Reshaping a minibinder against a ModE family regulator

Our target was a ModE family transcriptional regulator from Arcobacteraceae, possibly a single domain of it: MENKYNIGGQIWVQKDGGNFMGPGRINLLEKLIENNNLKVAAKKANIEYEVALKNIVSINKIANEPLAIKDSSNEQLYTITSYGKKIIQTYKELKKEHEQFLEQINIKFEKKLLDSK

We began with this 94-residue minibinder: GRITIRVPRGPAGEALVEIDVSNDEESEVKLSDAELDAIAKRVQRIANRTPEDLGIDADVALMPDFTVTIPIGRRDVPKLDELLRRIRRAVRPL

Structure prediction before any mutation:
């Protein structure tokens, strides 16, 4: 029996009416953990370096603590802080919960269509 | 291919710009997933640059269904019309 319907969605976290964290910034941060050179991470995330840099600056400004700290001797190197790793993990856990909820809603949607017959 | 832009609004006064890259149903030639992905990645780069040029703090994502999303917080909603005008112009030749 094929499932012909798929209910979609995504989550993003906003603070004070502005964007803080969503799928794009999480992907950039994950690439930065894999390789602490922001230019390399930006390329892997398909983001221009200057845009990636402004994303990092914005995230650090919005957060209660910095998520990524620039190296004093090499301006392209960043270390993700323990607070940054916690934010990333928390977002991914909530994203997984959201995906599970969407799966449940999709089953309800299909069931309601069948029951109305 | 076809590029379609939707802008659903949220209950907190936010907006979500959704840029879908898909096959043109009227075309006899269908693009492969790889070809759609390539176009979507070009859209992603435009979507990252354009909000930055307007001073909009955006979290731009490319989704598996070839949709590029730009969540717009309520603070930046006043810039939405100009953002959309620039995005429509930039994606038109794709």
């Amino acid at each position: 029996m094929e499932n012909k319907y798929n209910i979609g969605g995504q989550i993003w976290v906003q603070k004070d009416g502005g964007n803080f964290m969503g799928p794009g910034r999480i992907n950039l941060l994950e690439k930065l953990i894999e390789n602490n050179n922001l230019k390399v991470a930006a390329k892997k995330a398909n983001i221009e370096y200057e845009v990636a840099l402004k994303n990092i600056v914005s995230i650090n400004k919005i957060a209660n603590e910095p998520l990524a700290i620039k190296d004093s001797s090499n301006e392209q190197l960043y270390t993700i802080t323990s607070y940054g790793k916690k934010i990333i993990q928390t977002y991914k856990e909530l994203k997984k919960e959201h995906e599970q909820f969407l799966e449940q809603i999709n089953i309800k949607f299909e069931k309601k269509l069948l029951d109305s017959k | 291919g076809r590029i379609t832009i939707r802008v659903p609004r949220g209950p907190a006064g936010e907006a979500l710009v959704e840029i879908d890259v898909s096959n043109d149903e009227e075309s006899e030639v269908k693009l492969s997933d790889a070809e759609l992905d390539a176009i979507a990645k070009r859209v992603q780069r435009i979507a990252n640059r354009t909000p930055e040029d307007l001073g909009i703090d955006a979290d731009v994502a490319l989704m598996p269904d070839f949709t590029v999303t730009i969540p717009i917080g309520r603070r930046d909603v006043p810039k939405l019309d100009e953002l959309l005008r620039r995005i429509r112009r930039a994606v038109r030749p794709l």

The site had two neighbouring patches. One ran from the target's W12 through N19 to the start of a helix at P23, G24 and R25, and met mainly the binder's strands and a loop. The other, from N46 to K54, faced the binder's first helix. All the structures and outcomes here were predicted by computer, and none was measured.

Each round was built on the best design so far, the incumbent, and compared with it. Edited residues always belong to the binder, and the residues they touch belong to the target.

Round one was I72->L, in the fourth strand, where the isoleucine only grazed Q14. Predicted affinity was essentially unchanged, so the starting design stayed. The leucine brushed N19 instead. Neither isomer made much contact, which probably left little to gain or lose.

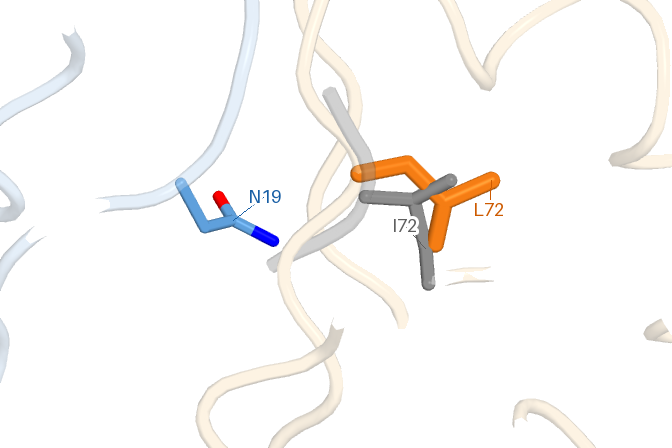
I72->L near the target's N19, with the old side chain gray, the new one orange and target residues blue. Only one of the repeated predictions is pictured each time, with dashes for its possible hydrogen bonds; the text counts only contacts that most of the models share.

Round two tried A58->E. This loop alanine hydrogen-bonded to R25 through its backbone. The variant came out far behind in the prediction, with no reliable placement on the target. A backbone bond needs no particular side chain, so the loop may simply have lacked room for a larger one.

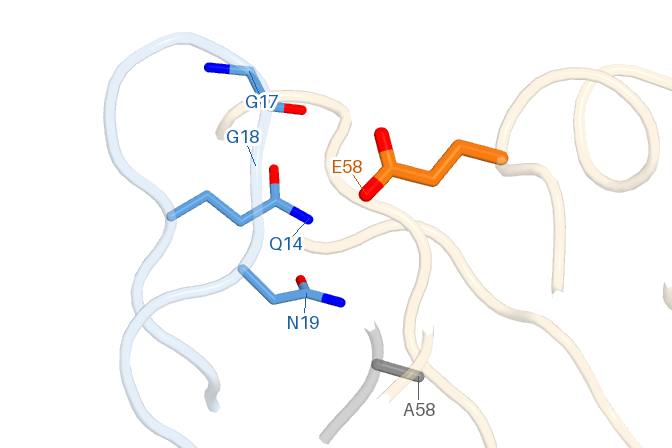
A58->E, overlaid on the earlier pose, with the target's Q14, G17, G18 and N19.

In round three the edit was E52->Y, on the first helix, where the glutamate lay against K54 and formed a salt bridge with it. This was predicted to strengthen binding greatly, and it became the incumbent. The tyrosine packed against E50, V51 and K54, although the binder's N48 lost touch with V51 and its D57 lost a hydrogen bond to S58. A broad ring covering valine and the carbon stems of charged side chains was apparently worth more than the ion pair.

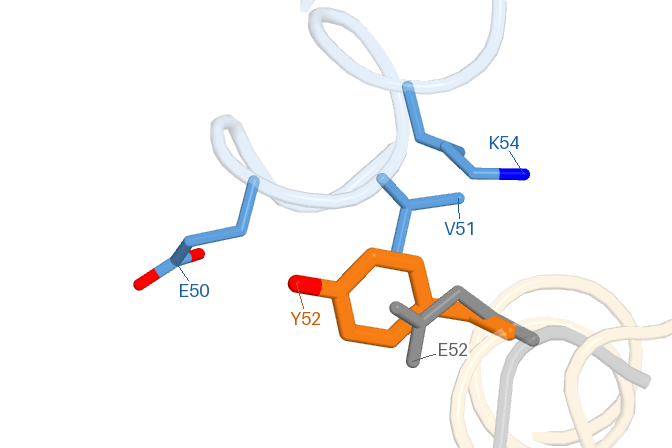
E52->Y with the target's E50, V51 and K54.

Round four combined K41->E + D57->N. The backbone of K41, in the first helix, bonded to N46, while the loop residue D57 had a backbone bond to N19 and a salt bridge with R25. The pair was expected to hurt badly, and the model could not settle on a complex. Losing the charge opposite R25 was a plausible cause, but this round alone could not separate the edits.

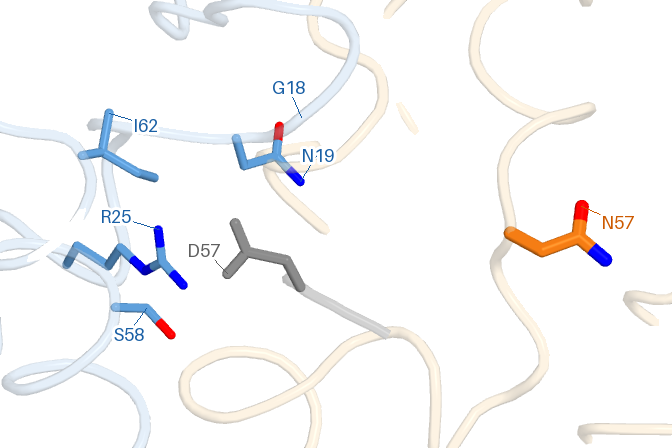
D57->N, overlaid on the earlier pose, with the target's N19, R25, S58 and I62.

For round five we had N48->L + R75->T. N48 rested on I47, and R75, in the second helix, lay against G17 and bonded to the backbones of D16 and G17. Predicted affinity was lower. The leucine reached both I47 and V51, and the threonine held on to G17, but the bond to D16 disappeared, as did that from the binder's A58 to R25. Those losses may have outweighed the extra hydrophobic contact.

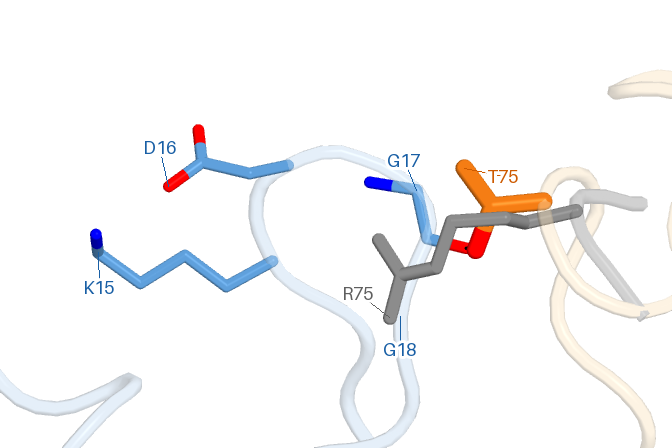
R75->T with the target's K15, D16, G17 and G18.

Round six brought R45->P + D59->G. R45 packed against N46 and hydrogen-bonded to it. D59, in the third strand, nestled against G22, G24 and R25 and bonded to their backbones. The edits were predicted to destabilize the complex severely. Proline made no lasting contact, and glycine only skimmed N19, R25 and N55. The binder's V60 found G24, L28 and I47, but its K41, A58 and A61 lost contacts. Either edit could have been responsible: proline disrupts helices, and a carboxylate is well suited to the exposed amides where a target helix begins.

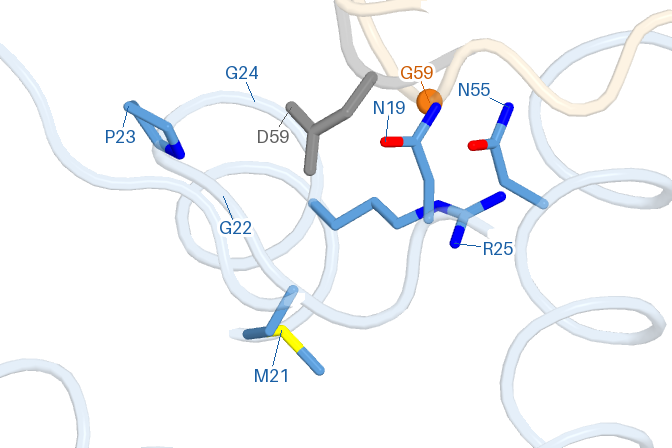
D59->G with the target's G22, P23, G24 and R25.

Next, in round seven, came V60->H + R74->L. The strand valine hardly touched G24, and R74 shared a backbone-to-backbone hydrogen bond with G17. Predicted affinity was far lower, and no trustworthy binding arrangement emerged. Histidine might have crowded the strand next to D59, though the blame could not be assigned.

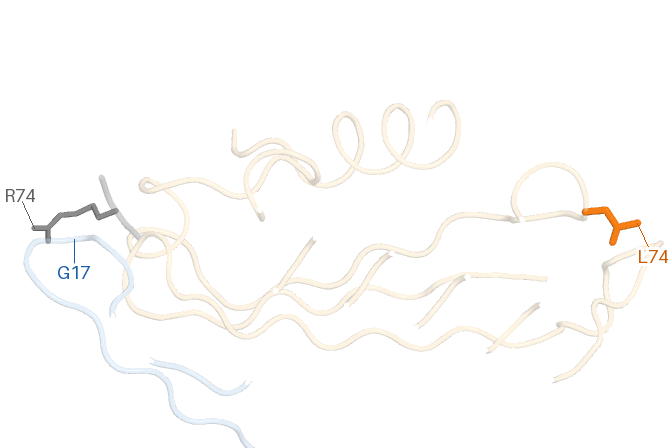
R74->L, overlaid on the earlier pose, with the target's G17.

Round eight took D57->N by itself, at the aspartate that paired with R25 and bonded through its backbone to N19. The variant fell far behind in the prediction and had no convincing pose. Asparagine is nearly the same shape but neutral, which pointed to the charge as the important feature. This edit was enough to account for round four, leaving the effect of K41->E unknown.

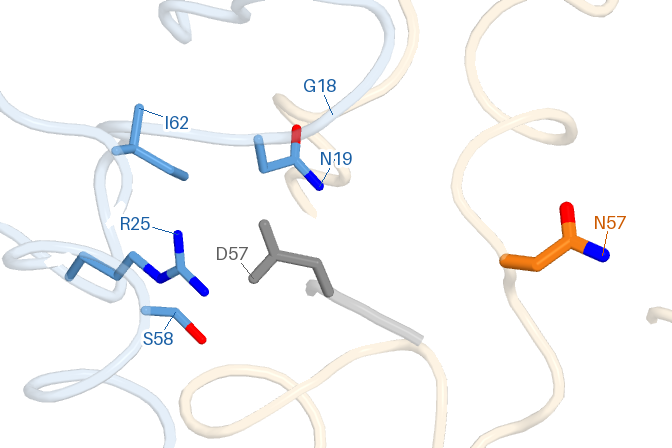
D57->N, overlaid on the earlier pose, with the target's G18, N19, R25 and S58.

Round nine was R49->Y, replacing a first-helix arginine that formed a salt bridge with E48. The prediction was about level, and the incumbent stayed. The tyrosine lay across E48, E50 and V51, while the binder's R45 took over the salt bridge. New packing and a substitute charge partner may have made up for the loss.

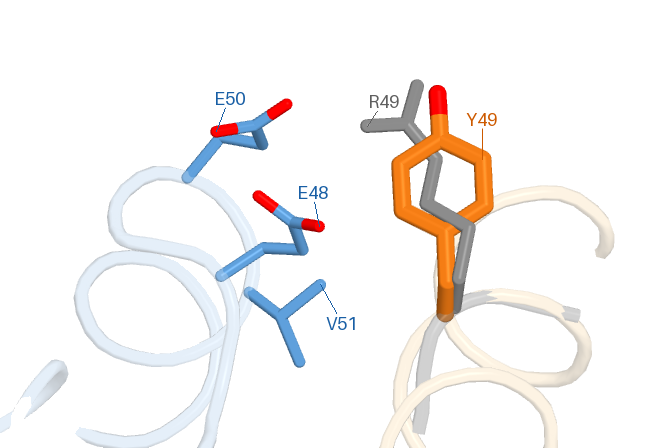
R49->Y with the target's E48, E50 and V51.

In round ten, A61->I changed a third-strand alanine that sat against P23. This was predicted to weaken binding sharply. Isoleucine still packed on P23, so the contacts did not explain the result. Its bulk may have been awkward at such close range.

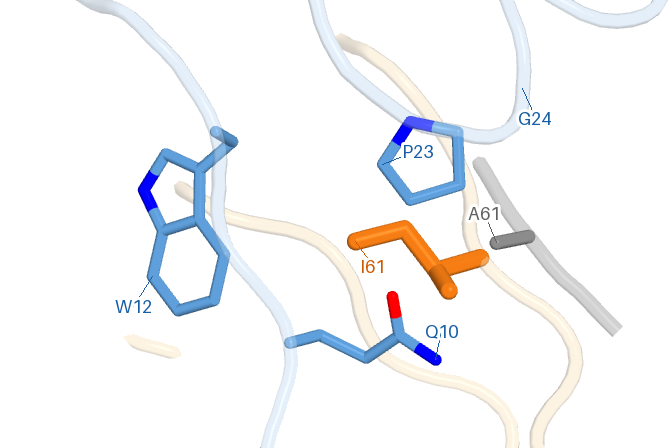
A61->I with the target's Q10, W12, P23 and G24.

Round eleven tested A58->V, again at the alanine whose backbone bonded to R25. It was expected to hurt a great deal, and the binder could not be placed with confidence. A compact hydrophobic residue had fared like glutamate, suggesting a problem of space or loop shape rather than charge.

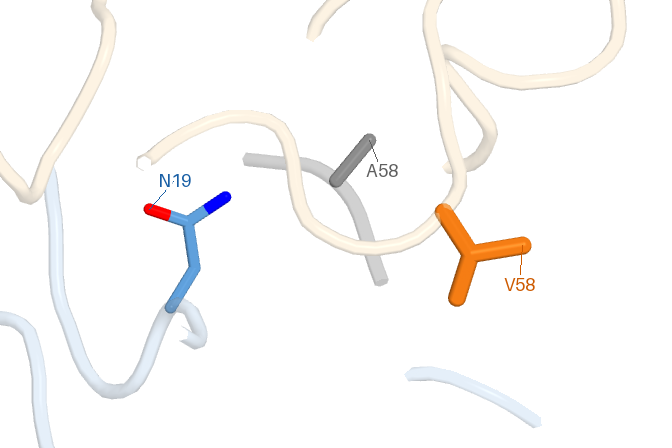
A58->V, overlaid on the earlier pose, with the target's N19.

Round twelve paired Q44->E + R49->M on the first helix. Q44 packed against and hydrogen-bonded to N46, and R49 had its salt bridge with E48. The pair finished far behind in the prediction, without a dependable complex. Together they made the helix more negative near the target's acidic E48 and E50. Since tyrosine had been tolerated at 49, losing that arginine was unlikely to be the whole explanation.

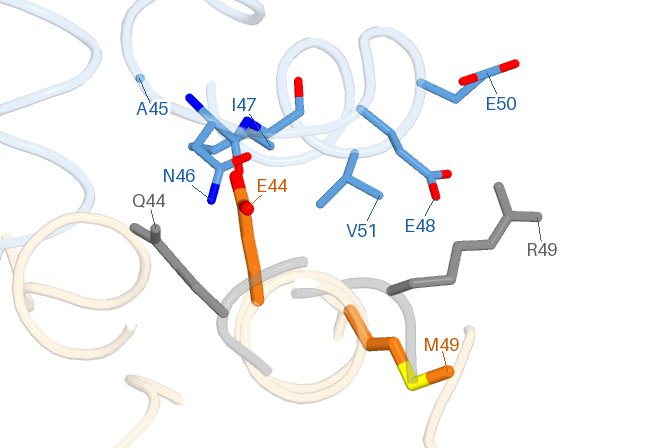
Q44->E + R49->M, overlaid on the earlier pose, with the target's N46, I47, E48 and E50.

Round thirteen was Y52->I + G73->E. The tyrosine covered E50, V51 and K54, and the loop glycine lightly touched Q14, G17 and N19. Predicted affinity dropped steeply, and the pose became uncertain. Isoleucine may have been a poor substitute for the flat ring, or glutamate may have strained a turn that needed glycine.

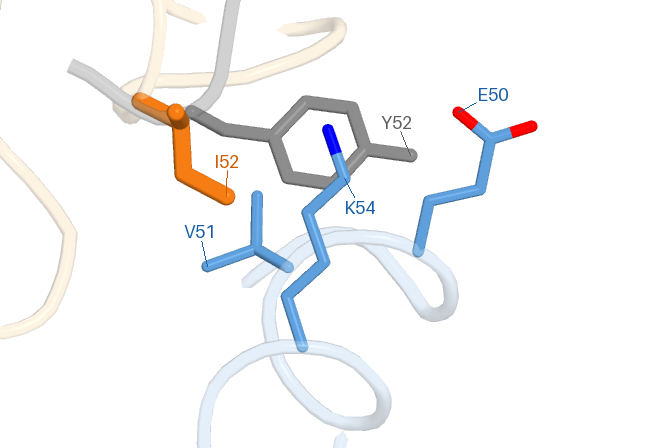
Y52->I with the target's E50, V51 and K54.

Round fourteen joined N48->V + D59->N, altering the residue on I47 and the aspartate bonded to the backbone of G22, G24 and R25. These were predicted to destabilize the complex greatly, leaving no credible docked arrangement. Neutral asparagine would probably cap the target's helix less well, but valine is also a poor helix former, and neither edit was tried alone.

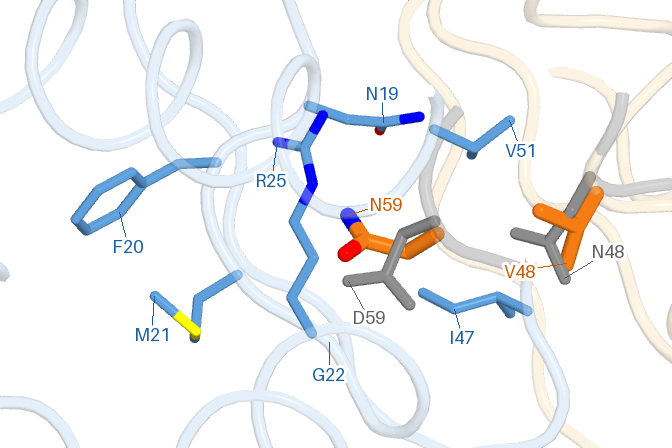
N48->V + D59->N with the target's G22, R25, I47 and V51.

In round fifteen, A58->Q revisited the loop alanine with its backbone bond to R25. Predicted affinity was much lower, and again no pose could be trusted. Acidic, hydrophobic and neutral polar replacements had now behaved alike, and all were larger than alanine, making size the simplest explanation.

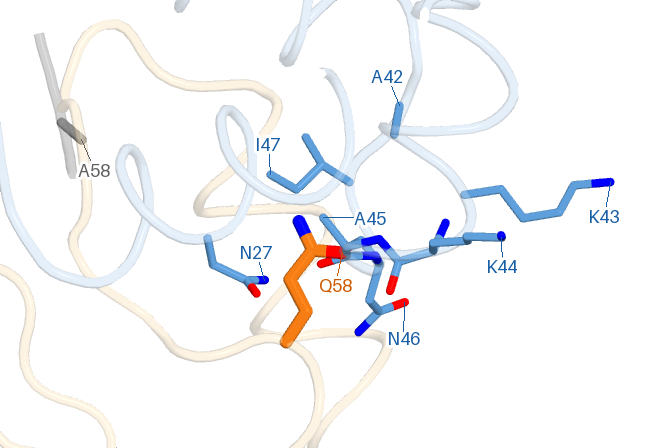
A58->Q, overlaid on the earlier pose, with the target's N27, A45, N46 and I47.

Round sixteen introduced Q44->K + M63->F. The glutamine bonded to and lay against N46, and the third-strand methionine packed on Q10. The combination was expected to hurt considerably, and the model found no secure fit. Both charged replacements at 44 had now accompanied predicted losses, hinting that N46 preferred a neutral amide partner, but each had come with another edit.

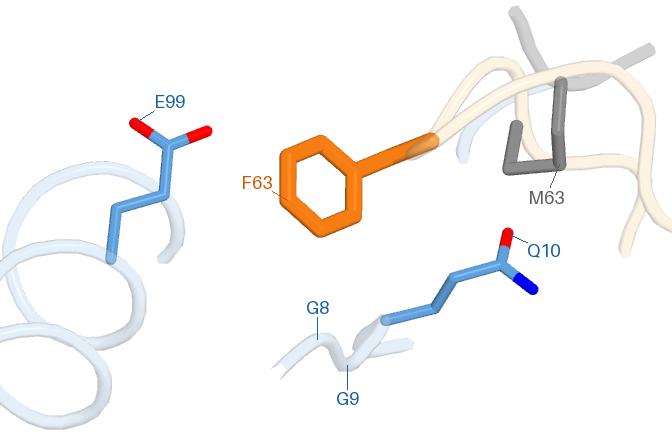
M63->F, overlaid on the earlier pose, with the target's G8, G9, Q10 and E99.

Round seventeen made T69->Q + P71->F in the fourth strand. The threonine just reached Q10, while the proline packed on W12 and had a backbone bond to N19. This design came out far ahead in the prediction and became the incumbent, carrying Y52 with it. Q69 packed on W12, and F71 on W12, Q14 and N19. Elsewhere in the binder, A58 moved its backbone bond from R25 to N19, D57 gave up its own to N19, D59 traded packing on R25 for W12, and R74 bonded to Q14. Better burial of the target's tryptophan was a likely reason, with the credit belonging to the pair.

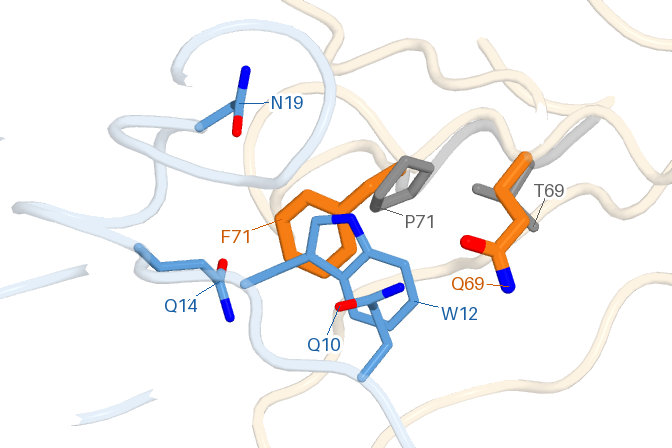
T69->Q + P71->F with the target's Q10, W12, Q14 and N19.

Round eighteen was V60->L, at the strand valine that made only glancing contact with G24. It was predicted to weaken binding substantially. The leucine gained a backbone-to-backbone bond with G24, and the binder's R49 packed on E48. However, its D59 lost the bond to G22 and formed one with W12. The larger neighbour may have nudged that aspartate out of its seat, as histidine might have done in round seven.

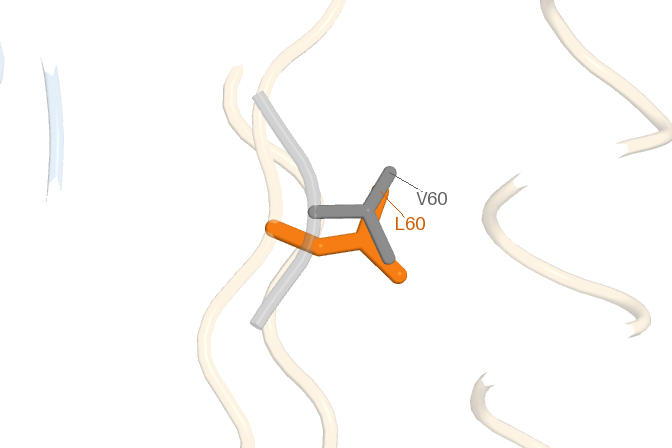
V60->L, with no target residue close enough to be drawn.

Round nineteen combined L16->D + R75->D. The leucine, in the second strand, packed on W12, and the arginine engaged the target's D16 and G17. Predicted affinity was lower. The new aspartate at 16 made no steady contact, and the one at 75 kept only G17. The binder's E14 picked up W12 and its M63 picked up P23, but its D59 and Q69 left W12 and its A58 let go of N19. Uncovering the tryptophan and placing an acid near the target's D16 could each have contributed.

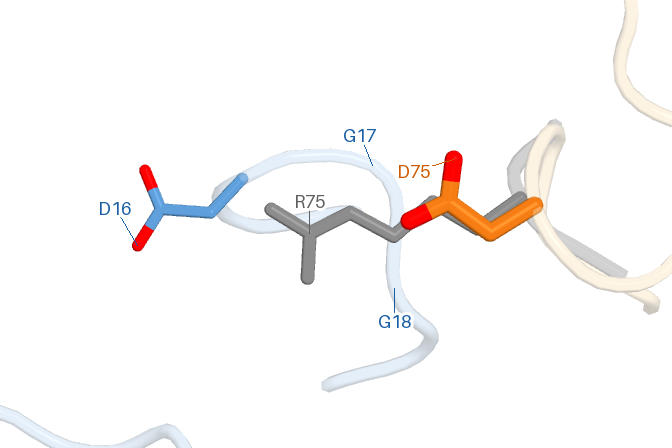
R75->D with the target's D16, G17 and G18.

The best design overall was therefore the one from round seventeen, carrying E52->Y + T69->Q + P71->F. It had a confidently modelled interface and came out far ahead of the starting design in the prediction. Its sequence was: GRITIRVPRGPAGEALVEIDVSNDEESEVKLSDAELDAIAKRVQRIANRTPYDLGIDADVALMPDFTVQIFIGRRDVPKLDELLRRIRRAVRPL

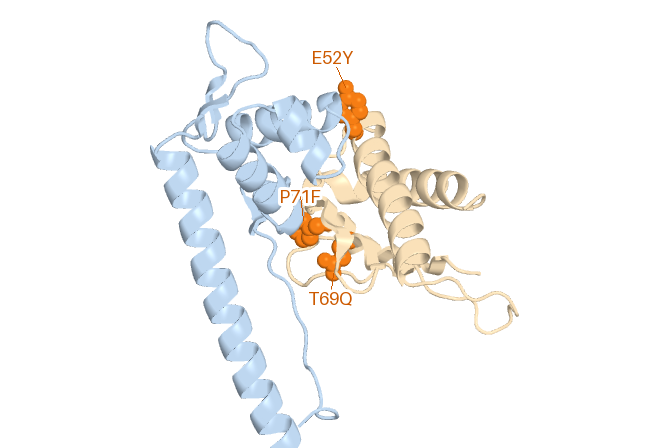
The final complex, with the target pale blue, the binder pale orange and side chains that differ from the start as orange spheres.

So what did this target want? The predictions favored broad packing on both patches: tyrosine at binder position 52 over the target's E50, V51 and K54, and glutamine 69 with phenylalanine 71 around its W12, alongside leucine 16. Between them, they favored a negative charge at 57 opposite R25 and an aspartate at 59 against the backbone of G22 to R25. With less certainty, since these were only changed in pairs, they favored keeping Q44 and R45 on the target's N46, and R75 beside its D16 and G17. Position 49 accepted arginine or tyrosine, and 72 isoleucine or leucine. The clearest things to avoid, by these predictions, were neutralizing the binder's D57 and enlarging its A58, V60 or A61.